Target, a DUF4325 domain-containing protein from Lactococcus: MRIILNFDKTTSRLAGNPYGKEVYHSQVEDKYINYSEPLTVVFPDNIKKVASSFVQGFFTVLVSKIGYEGIEEKVTIEAGSPKIAEDILGRIR

Starting binder, an antibody Fv: VH: QVQLQQSGAELARPGASVKLSCKASGYTSTKIRLSWVKQRTGQGLEWIGENNLYYGYTYHNEKFRGKATLTADKSSSTAYVQLSSLTSEDSAVYFCARAQSFFSLAYWGQGTLVTVSA VL: DVLMTQTPLSLPVSLGDQASISCRSSQSLVNIFGVMPLEWYLQKPGQSPKLLIYKVSNRASGVPDRFSGSGSGTDFTLKISRVEAEDLGVYYCFQGVQKPYTFGGGTKLEIK

Structure prediction before any mutation:
Amino acid sequence: MRIILNFDKTTSRLAGNPYGKEVYHSQVEDKYINYSEPLTVVFPDNIKKVASSFVQGFFTVLVSKIGYEGIEEKVTIEAGSPKIAEDILGRIR
Amino acid sequence: QVQLQQSGAELARPGASVKLSCKASGYTSTKIRLSWVKQRTGQGLEWIGENNLYYGYTYHNEKFRGKATLTADKSSSTAYVQLSSLTSEDSAVYFCARAQSFFSLAYWGQGTLVTVSA
Amino acid sequence: DVLMTQTPLSLPVSLGDQASISCRSSQSLVNIFGVMPLEWYLQKPGQSPKLLIYKVSNRASGVPDRFSGSGSGTDFTLKISRVEAEDLGVYYCFQGVQKPYTFGGGTKLEIK
């Protein structure tokens, strides 16, 4: 399953645990219900930085369902560049 | 079973370059991260960096900036490290290792000895 | 960089003794999900390192139950309940929380 996250076009930085939870709840939770399938999460090109607090909030529910190792196994991050995707993955670690 | 086959020993002169390889086999996962680790004779382990073959991204430890250049060929599941401007300080065994999870370096190659001498 | 400090540098033992190796990190190894990517490796003479323990206390496949890991935050311990000849070598702790990933300086387990 591939989910493209939607943000205001003027937004370049994502931060905040409650905001991360809200984005997961509103844009992912009802769509990604079969955890045996891979999930690709796409951050739009206008997003240049994602803080650890946002990542923590965003993945809170999914970590509770499939575990920390389940995130590595099932989740792929796509972003405006490979560096941005790796930085987001680095927040999970 | 996962196997990491490293290239053979290198003997080089100061100022030269060598390129070491590590081929991963024996698995079906496309999410491959390969680390390089340096060990000088009688010394500890130093993490050089990693190739993330899935994203095509490389992290270089700042200590090795300008010394070690990590590249990879995703189609052959092969990682490379090029060591440039060799000195006696670069004489070491170079291991490749594969992450099984985010961190667990569960699979190690046999190591490649690099000897730099005049 | 996260500095990993191991003590002792050398640990002479008799076979059958208990051994204890300490690892301290210069900052907390707890990640944003409460997981600690702290690992232990054994390198026997002439061999590649072998993973023993991951996430502080989980034994890797094929590792005997005489090996146990513990600790939290910045203080970690590897214990060997009854040292056997095959346990001799150099032990390294390793952190996978912050790049660059770093190893401890090593502890050589050797016969008295």
């Amino acid at each position: 399953m591939r989910i493209i996250l939607n943000f205001d076009k003027t937004t370049s930085r994502l931060a905040g645990n409650p905001y991360g939870k809200e984005v997961y709840h509103s844009q992912v939770e009802d769509k990604y219900i079969n955890y045996s399938e891979p999930l690709t999460v796409v951050f739009p090109d206008n997003i240049k930085k994602v803080a650890s607090s946002f990542v923590q909030g965003f993945f809170t529910v999914l970590v509770s369902k499939i575990g920390y190792e389940g995130i590595e196994e099932k989740v792929t991050i796509e972003a405006g560049s490979p560096k941005i995707a790796e930085d987001i993955l680095g927040r999970i670690r | 079973q996962v196997q990491l086959q490293q290239s053979g020993a290198e003997l080089a002169r100061p100022g030269a370059s060598v390129k070491l390889s590590c081929k991963a086999s024996g698995y079906t996962s496309t999410k491959i991260r390969l680390s390089w680790v340096k060990q000088r004779t009688g010394q500890g382990l130093e993490w050089i960096g990693e190739n993330n073959l899935y994203y095509g991204y490389t992290y270089h430890n700042e200590k090795f900036r300008g010394k070690a250049t990590l590249t990879a060929d995703k189609s052959s599941s092969t990682a490379y490290v090029q060591l440039s401007s060799l000195t006696s300080e670069d004489s070491a065994v170079y291991f490749c290792a594969r992450a099984q999870s985010f961190f667990s370096l569960a699979y190690w190659g046999q190591g490649t000895l690099v000897t730099v001498s005049a | 960089d996260v500095l990993m400090t191991q003590t002792p540098l050398s640990l002479p033992v008799s076979l059958g003794d208990q051994a204890s190796i300490s690892c301290r990190s210069s900052q907390s190894l707890v990640n944003i999900f409460g997981v600690m990517p702290l690992e232990w490796y054994l390198q026997k003479p002439g061999q590649s390192p072998k993973l023993l323990i991951y996430k502080v206390s989980n034994r890797a496949s094929g590792v005997p139950d005489r090996f146990s890991g513990s600790g939290s935050g910045t203080d970690f311990t590897l214990k060997i309940s009854r040292v056997e000849a095959e346990d001799l070598g150099v032990y390294y702790c390793f952190q996978g929380v912050q790049k660059p990933y770093t190893f401890g300086g090593g502890t050589k387990l050797e016969i008295k």

The site is largely helical. It takes in the stretch from S52 to V63, an acidic patch following Y68, the strand from V75 to I77, and the helix from P82 to I92, and it ends at the loop residue R93.

Binder residues carry the prefix H: or L: for the heavy or light chain, and target residues have no prefix. Numbering is sequential along each chain and follows no antibody scheme. All structures and effects described here are model-based predictions, and none has been tested experimentally. Each step is compared with the baseline, the best design up to that point. The first baseline is the starting binder, which cannot be placed on the target with confidence.

## Step 1: CDR-H1 and CDR-H2

Carrying H:K31Q and H:Y54E, the antibody is probably a weaker binder than the baseline. The first replacement removes a positive charge, and the second exchanges an aromatic ring for a negative one. Neither design has a reliable pose, so contacts cannot explain the difference, and neither replacement can be singled out. Both are discarded.

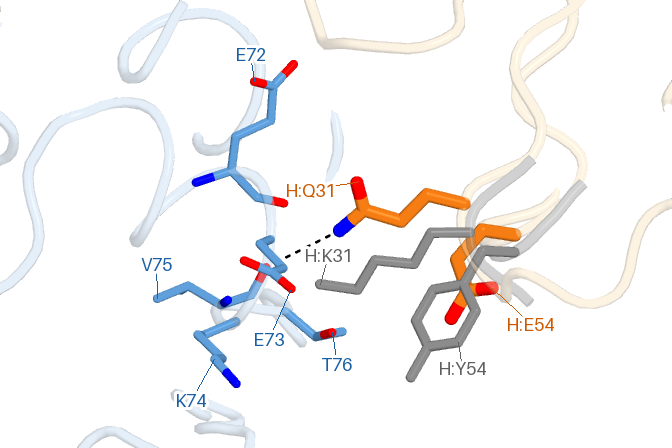
H:K31Q and H:Y54E beside target residues E72 to T76, with old side chains in gray, new ones in orange and the target's residues in blue. In every panel, a dashed line is a polar contact in that particular model; the text goes by what most predictions agree on, which may be fewer bonds.

## Step 2: CDR-H3

H:F102T is evaluated for its effect on binding, and the computed call is unfavorable. A small polar side chain takes the place of a large hydrophobic ring. The loss of nonpolar surface may be the cost, although the pose is uncertain both before and after. H:F102 stays.

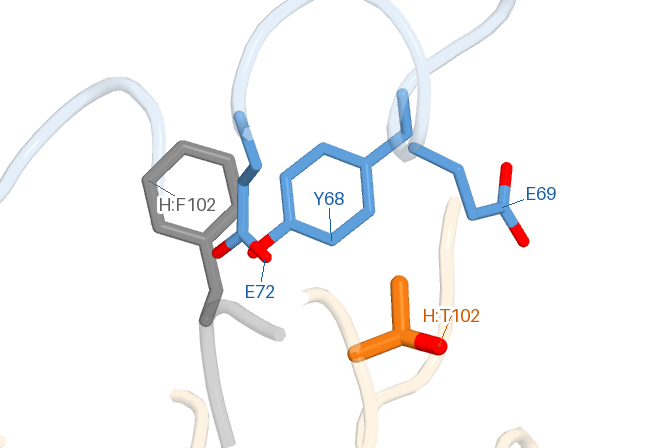
H:F102T near Y68, E69 and E72, with the old binder laid onto the new pose.

## Step 3: CDR-H3

Predicted binding with H:F103I improves. The antibody now settles into a defined pose, yet the isoleucine itself makes no consistent contact with the target. The benefit is therefore presumably indirect, perhaps because a smaller, branched side chain changes how the loop sits. H:F103I enters the baseline.

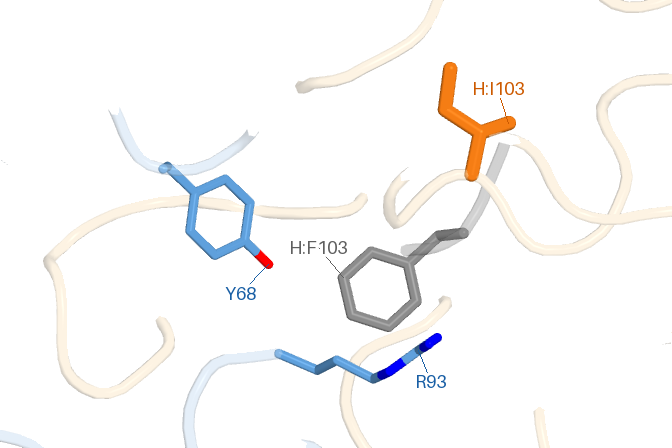
H:F103I with target residues Y68 and R93.

## Step 4: CDR-H1 and CDR-L1

Swap in H:R33I, L:N31Y and L:I32Q, and the antibody is expected to end up a weaker binder. In the baseline, H:R33 lies against R93 despite their like charges. L:N31 hydrogen-bonds to Y68 and to the backbone of I92 and R93, and also packs against R93. L:I32 nestles against V55, Q56 and R91, with its backbone hydrogen-bonded to Q56.

The variant has no dependable pose. A bulky tyrosine may not fit where asparagine makes short polar links, and glutamine offers less hydrophobic surface than isoleucine, but the three effects cannot be separated. The baseline is unchanged.

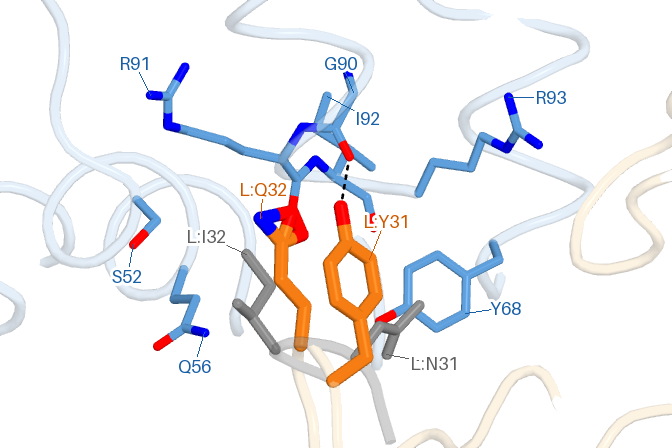
L:I32Q and L:N31Y with target residues including Q56, Y68, R91, I92 and R93.

## Step 5: CDR-H1, CDR-H3 and CDR-L3

Looking at H:K31R, H:F102L and L:Y101W together, the predicted binding verdict is unfavorable. Beforehand, H:K31 hydrogen-bonds to T76 and the V75 backbone, H:F102 packs against Y68, E72, I92 and R93, and L:Y101 only grazes R93. Afterwards, the antibody can no longer be placed reliably.

Each replacement keeps the general character of its side chain while altering its shape. Losing the H:F102 ring is a plausible cause, since its removal in step 2 is also unfavorable, but this combination does not isolate it. The set is dropped.

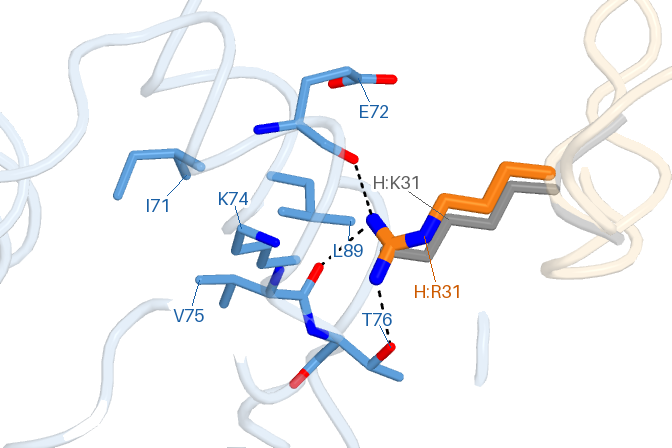
H:K31R with target residues including E72, K74, V75 and T76.

## Step 6: CDR-H2 and CDR-L1

With H:E50H, L:F33Q and L:V35F, the antibody is probably a much weaker binder than the baseline. H:E50 sits close to the similarly charged E86, L:F33 packs against Q56, F59, V63 and I92, and L:V35 rests on Y68. The variant loses its defined pose.

Histidine should ease the repulsion from E86, but any such benefit appears to be outweighed. Glutamine is a poor match for the mostly nonpolar surroundings of L:F33, and phenylalanine may crowd Y68. None of the three is kept.

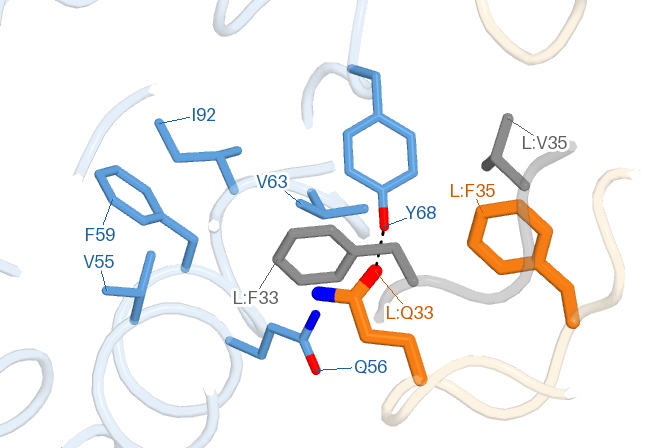
L:F33Q and L:V35F with target residues including Q56, F59, V63, Y68 and I92.

## Step 7: CDR-H3

For H:S101I, the computed call on binding is strongly unfavorable. The serine only brushes E69 and E72, yet with isoleucine there is no trustworthy pose. A branched hydrophobic group may be too large for this spot or poorly suited to the neighboring carboxylates. Light contact evidently does not mean that a position is free to change, and H:S101 stays.

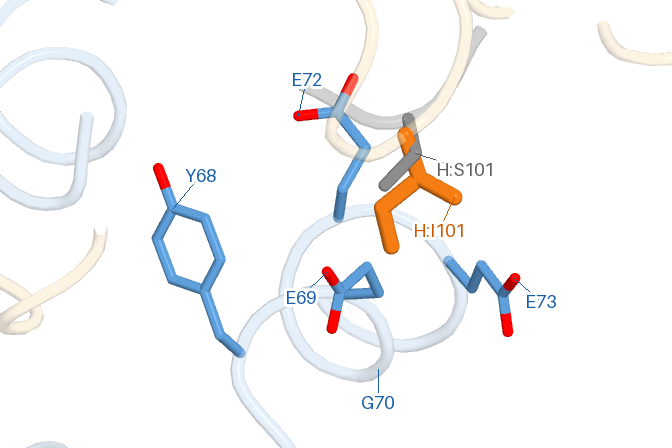
H:S101I near Y68, E69, E72 and E73, with the variant laid onto the earlier design's pose.

## Step 8: CDR-L1

Modelled binding with L:F33L and L:P37R improves. Leucine keeps the phenylalanine's contacts with F59 and I92, gives up Q56 and V63, and adds Y68. Where the proline hardly reaches Y68 and R93, arginine packs along R93 and hydrogen-bonds to its backbone. Elsewhere, L:K55 stops packing against E69.

The pair preserves a hydrophobic side chain in a nonpolar hollow and adds a long hydrogen-bond donor beside it. Either could account for the gain, and both are carried forward.

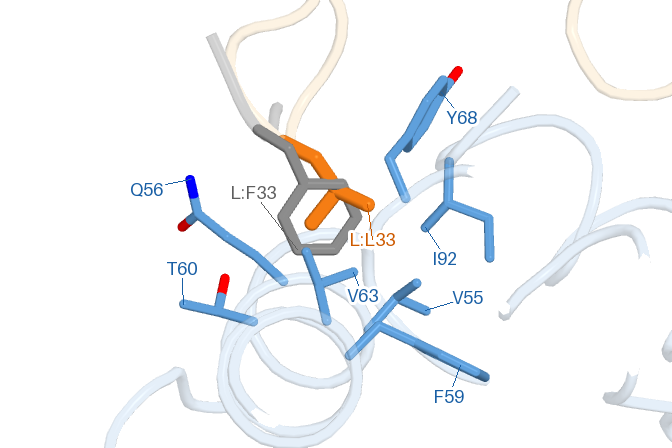
L:F33L with target residues including F59, V63, Y68 and I92.

## Step 9: CDR-H1

Swap in H:K31R alone, and the antibody is predicted to bind much like the baseline. Arginine retains the lysine's hydrogen bonds to T76 and the V75 backbone. It adds bonds to the backbone of E72 and E73, and packs against E72 instead of T76.

However, L:L33 loses contact with F59, and L:K55 loses its salt bridge to E69. The local gains may be offset by these light-chain losses. The baseline keeps lysine.

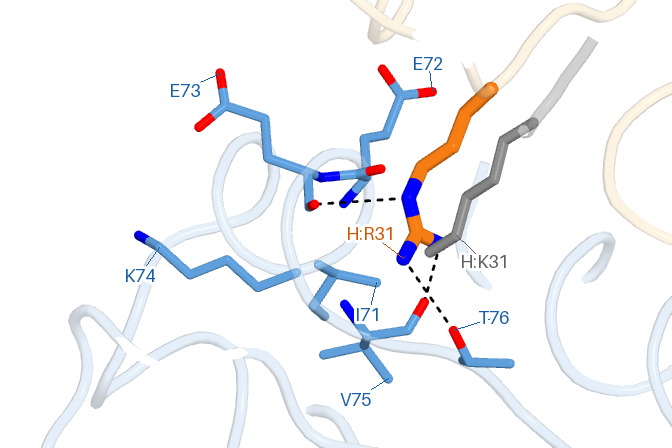
H:K31R with target residues including E72, E73, V75 and T76.

## Step 10: CDR-H2 and CDR-H3

For H:N52D, H:Y57F and H:Q100Y, the predicted binding verdict is favorable. H:N52 hydrogen-bonds to E86, whereas the aspartate forms a salt bridge with R93. H:Y57 packs against K83 and E86, whereas the phenylalanine lies along the helix over P82, A85, E86 and L89. Neither residue at H:100 touches the target consistently.

Elsewhere, the L:L33 backbone gains a hydrogen bond to Y68, H:E50 is no longer close to E86, and H:Y55 loses its packing on I77 and A85. Better charge pairing and a ring better matched to a nonpolar helix face are reasonable explanations, though no replacement is tested separately. All three enter the baseline.

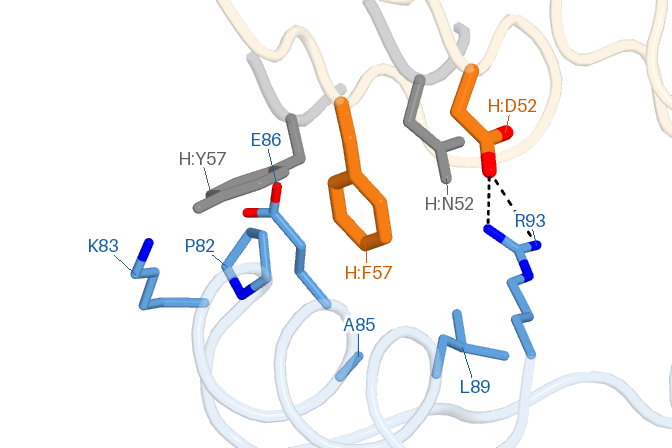
H:Y57F and H:N52D with target residues including P82, A85, E86, L89 and R93.

## Step 11: CDR-H1

Carrying H:K31R on this updated background, the antibody is probably a stronger binder than the baseline. As in step 9, arginine keeps the hydrogen bonds to T76 and the V75 backbone and extends them to the backbone of E72 and E73. Here it packs against E73.

Its guanidinium group can donate hydrogen bonds over a wider span than lysine's amine, which suits the carbonyls at the end of a helix. This time no contacts are lost elsewhere, which may explain why the same replacement fares differently. H:R31 is retained.

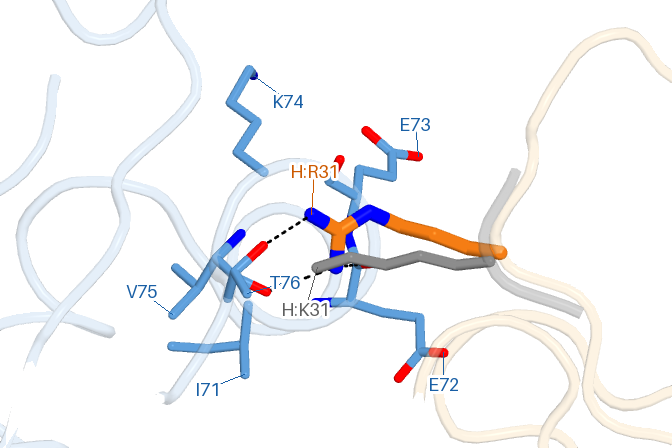
H:K31R beside target residues I71 to T76.

## Step 12: CDR-L3

L:G96L is evaluated next, and the computed call on binding is favorable. Glycine has no stable contact with the target, and leucine only skims R93. The larger changes occur around it: L:N31 and L:R37 gain hydrogen bonds to Y68, while the L:L33 backbone loses its own, and H:F102 shifts its packing from R93 to E69.

The leucine may act by stiffening its loop or supporting neighboring ones, since its direct contact explains little. It joins the baseline.

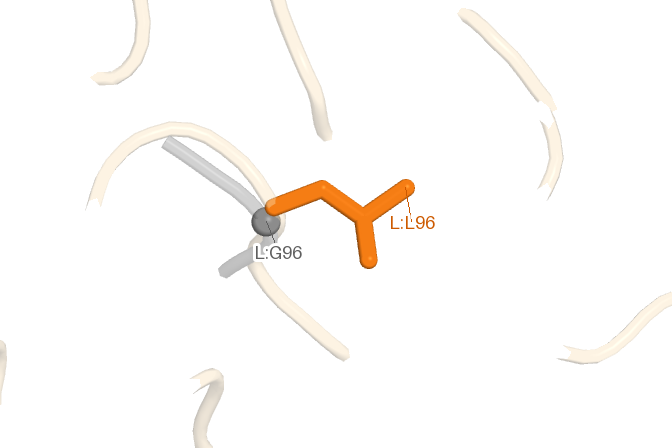
L:G96L, with no target residue close enough to be drawn.

## Step 13: CDR-H1

Predicted binding with H:R33E worsens sharply. In the baseline, H:R33 forms a salt bridge with E72 and lies against R93. Glutamate might seem a better partner for R93, but it removes the salt bridge and would put a negative charge near E72. No reliable pose remains.

The pairing with E72 appears to matter more than the repulsion from R93, a reading also compatible with the loss of this arginine in step 4. H:R33 stays.

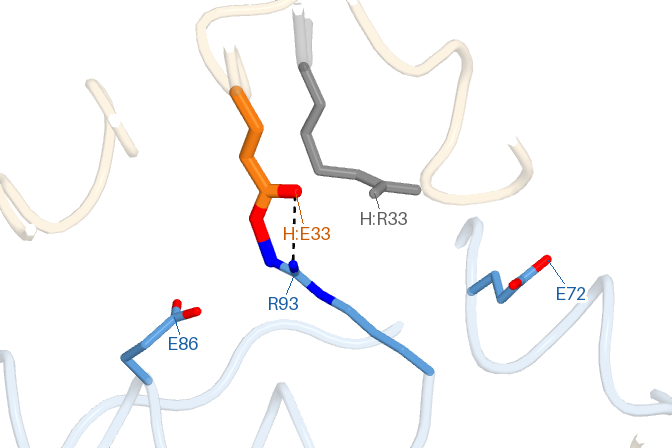
H:R33E with target residues E72, E86 and R93.

## Step 14: CDR-L1

Swap in L:I32P, and the antibody is expected to become a much weaker binder. Isoleucine packs against V55, Q56 and R91 and makes a backbone hydrogen bond to Q56; with proline, the pose becomes uncertain.

Proline has a shorter reach, lacks a backbone NH and restricts the loop's shape, so it may disturb both the packing and the hydrogen bond. Together with the glutamine in step 4, this suggests a need for a sizeable aliphatic side chain on an unstrained backbone. The replacement is discarded.

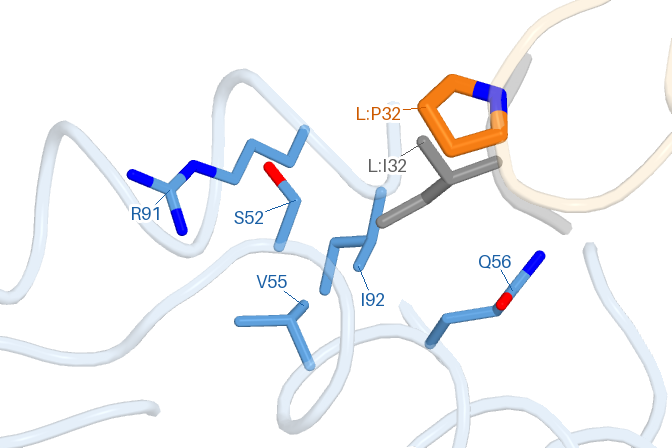
L:I32P near V55, Q56, R91 and I92, with the variant laid onto the earlier design's pose.

## Step 15: CDR-H2

Looking at H:F57K, the predicted binding verdict is strongly unfavorable. Lysine keeps contact with E86 and gains a salt bridge to D87, but it abandons P82, A85 and L89 and approaches the positively charged K83.

The damage spreads: H:E50 and H:D52 both end up near E86, H:Y54 loses its hydrogen bond to T76, H:Y55 packs on A85 instead of T76, and L:L33 leaves F59. The new salt bridge apparently cannot make up for the lost ring and the added repulsion. H:F57 stays.

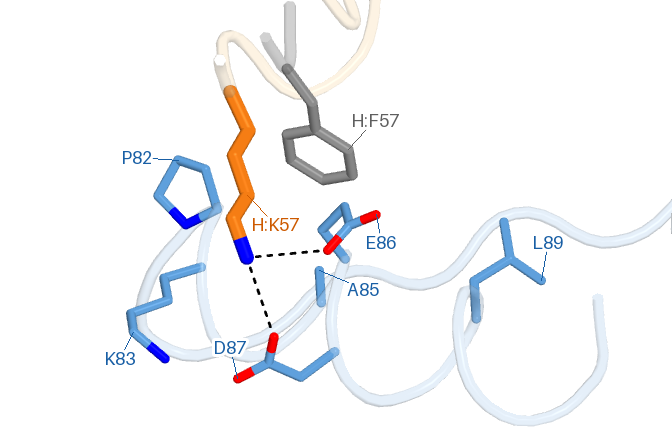
H:F57K with target residues P82, K83, A85, E86, D87 and L89.

## Step 16: CDR-H2

With H:Y54Q, the antibody probably binds about as well as the baseline. Glutamine preserves the tyrosine's hydrogen bond to T76 but not its packing there. H:R31 gains packing on K74 and a hydrogen bond to its backbone, and H:S101 meets E73, while H:F57 loses L89.

These shifts seem to balance, suggesting that the ring is dispensable as long as a neutral hydrogen-bonding group remains. The baseline keeps tyrosine.

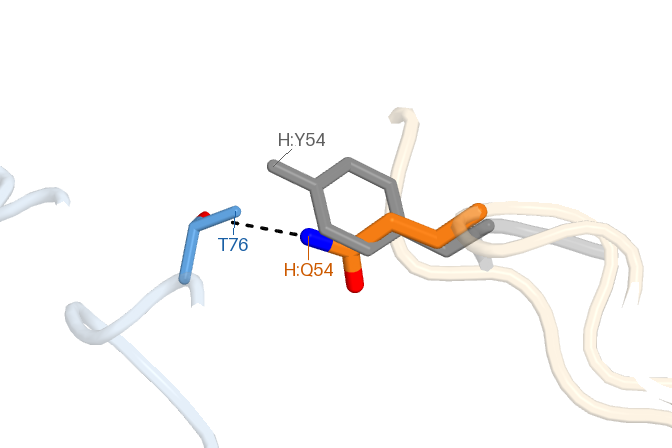
H:Y54Q with target residue T76.

## The resulting design and what the target favors

The best design is the baseline reached in step 12: VH: QVQLQQSGAELARPGASVKLSCKASGYTSTRIRLSWVKQRTGQGLEWIGENDLYYGFTYHNEKFRGKATLTADKSSSTAYVQLSSLTSEDSAVYFCARAYSFISLAYWGQGTLVTVSA VL: DVLMTQTPLSLPVSLGDQASISCRSSQSLVNILGVMRLEWYLQKPGQSPKLLIYKVSNRASGVPDRFSGSGSGTDFTLKISRVEAEDLGVYYCFQLVQKPYTFGGGTKLEIK

It carries H:K31R, H:N52D, H:Y57F, H:Q100Y, H:F103I, L:F33L, L:P37R and L:G96L. It is predicted to bind far better than the starting antibody, and its modelled interface is confident.

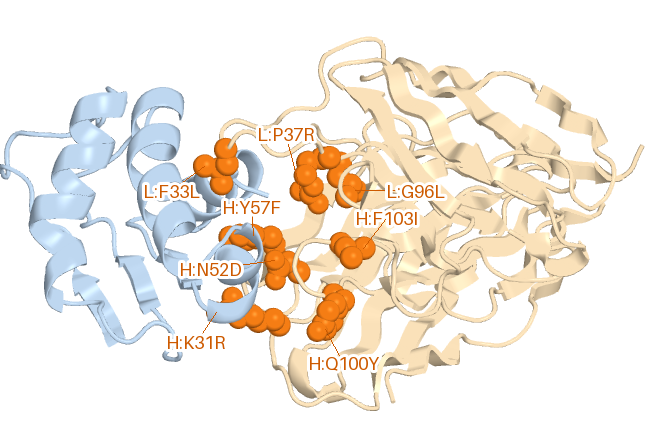
The whole final complex, with the target in pale blue, the binder in pale orange and side chains that differ from the start as orange spheres.

The predictions favor hydrophobic side chains on the target's nonpolar helix faces: L:I32 at V55, Q56 and R91, L:L33 at F59, Y68 and I92, and an aromatic H:F57 across P82, A85 and L89. Y68 is a hub, packed by H:F102 and L:V35 and hydrogen-bonded by L:N31 and L:R37.

Around these contacts, the models favor specific polar partners. H:R33 and L:K55 pair with E72 and E69, while H:R31 bonds to the backbone of E72, E73 and V75. R93 takes the acidic H:D52 at its side chain, and L:N31 and L:R37 at its backbone. Along the strand, H:Y55 bonds to the I77 backbone, and either tyrosine or glutamine at H:54 serves T76. Isoleucine at H:103 and leucine at L:96 appear to help indirectly.

The clearest things to avoid, according to the predictions, are a negative charge at H:33, proline at L:32, lysine in place of the H:57 ring, and a bulky hydrophobic group at H:101. Giving up the H:102 ring is also disfavored. A new salt bridge or hydrogen bond appears most likely to help when the rest of the interface stays intact.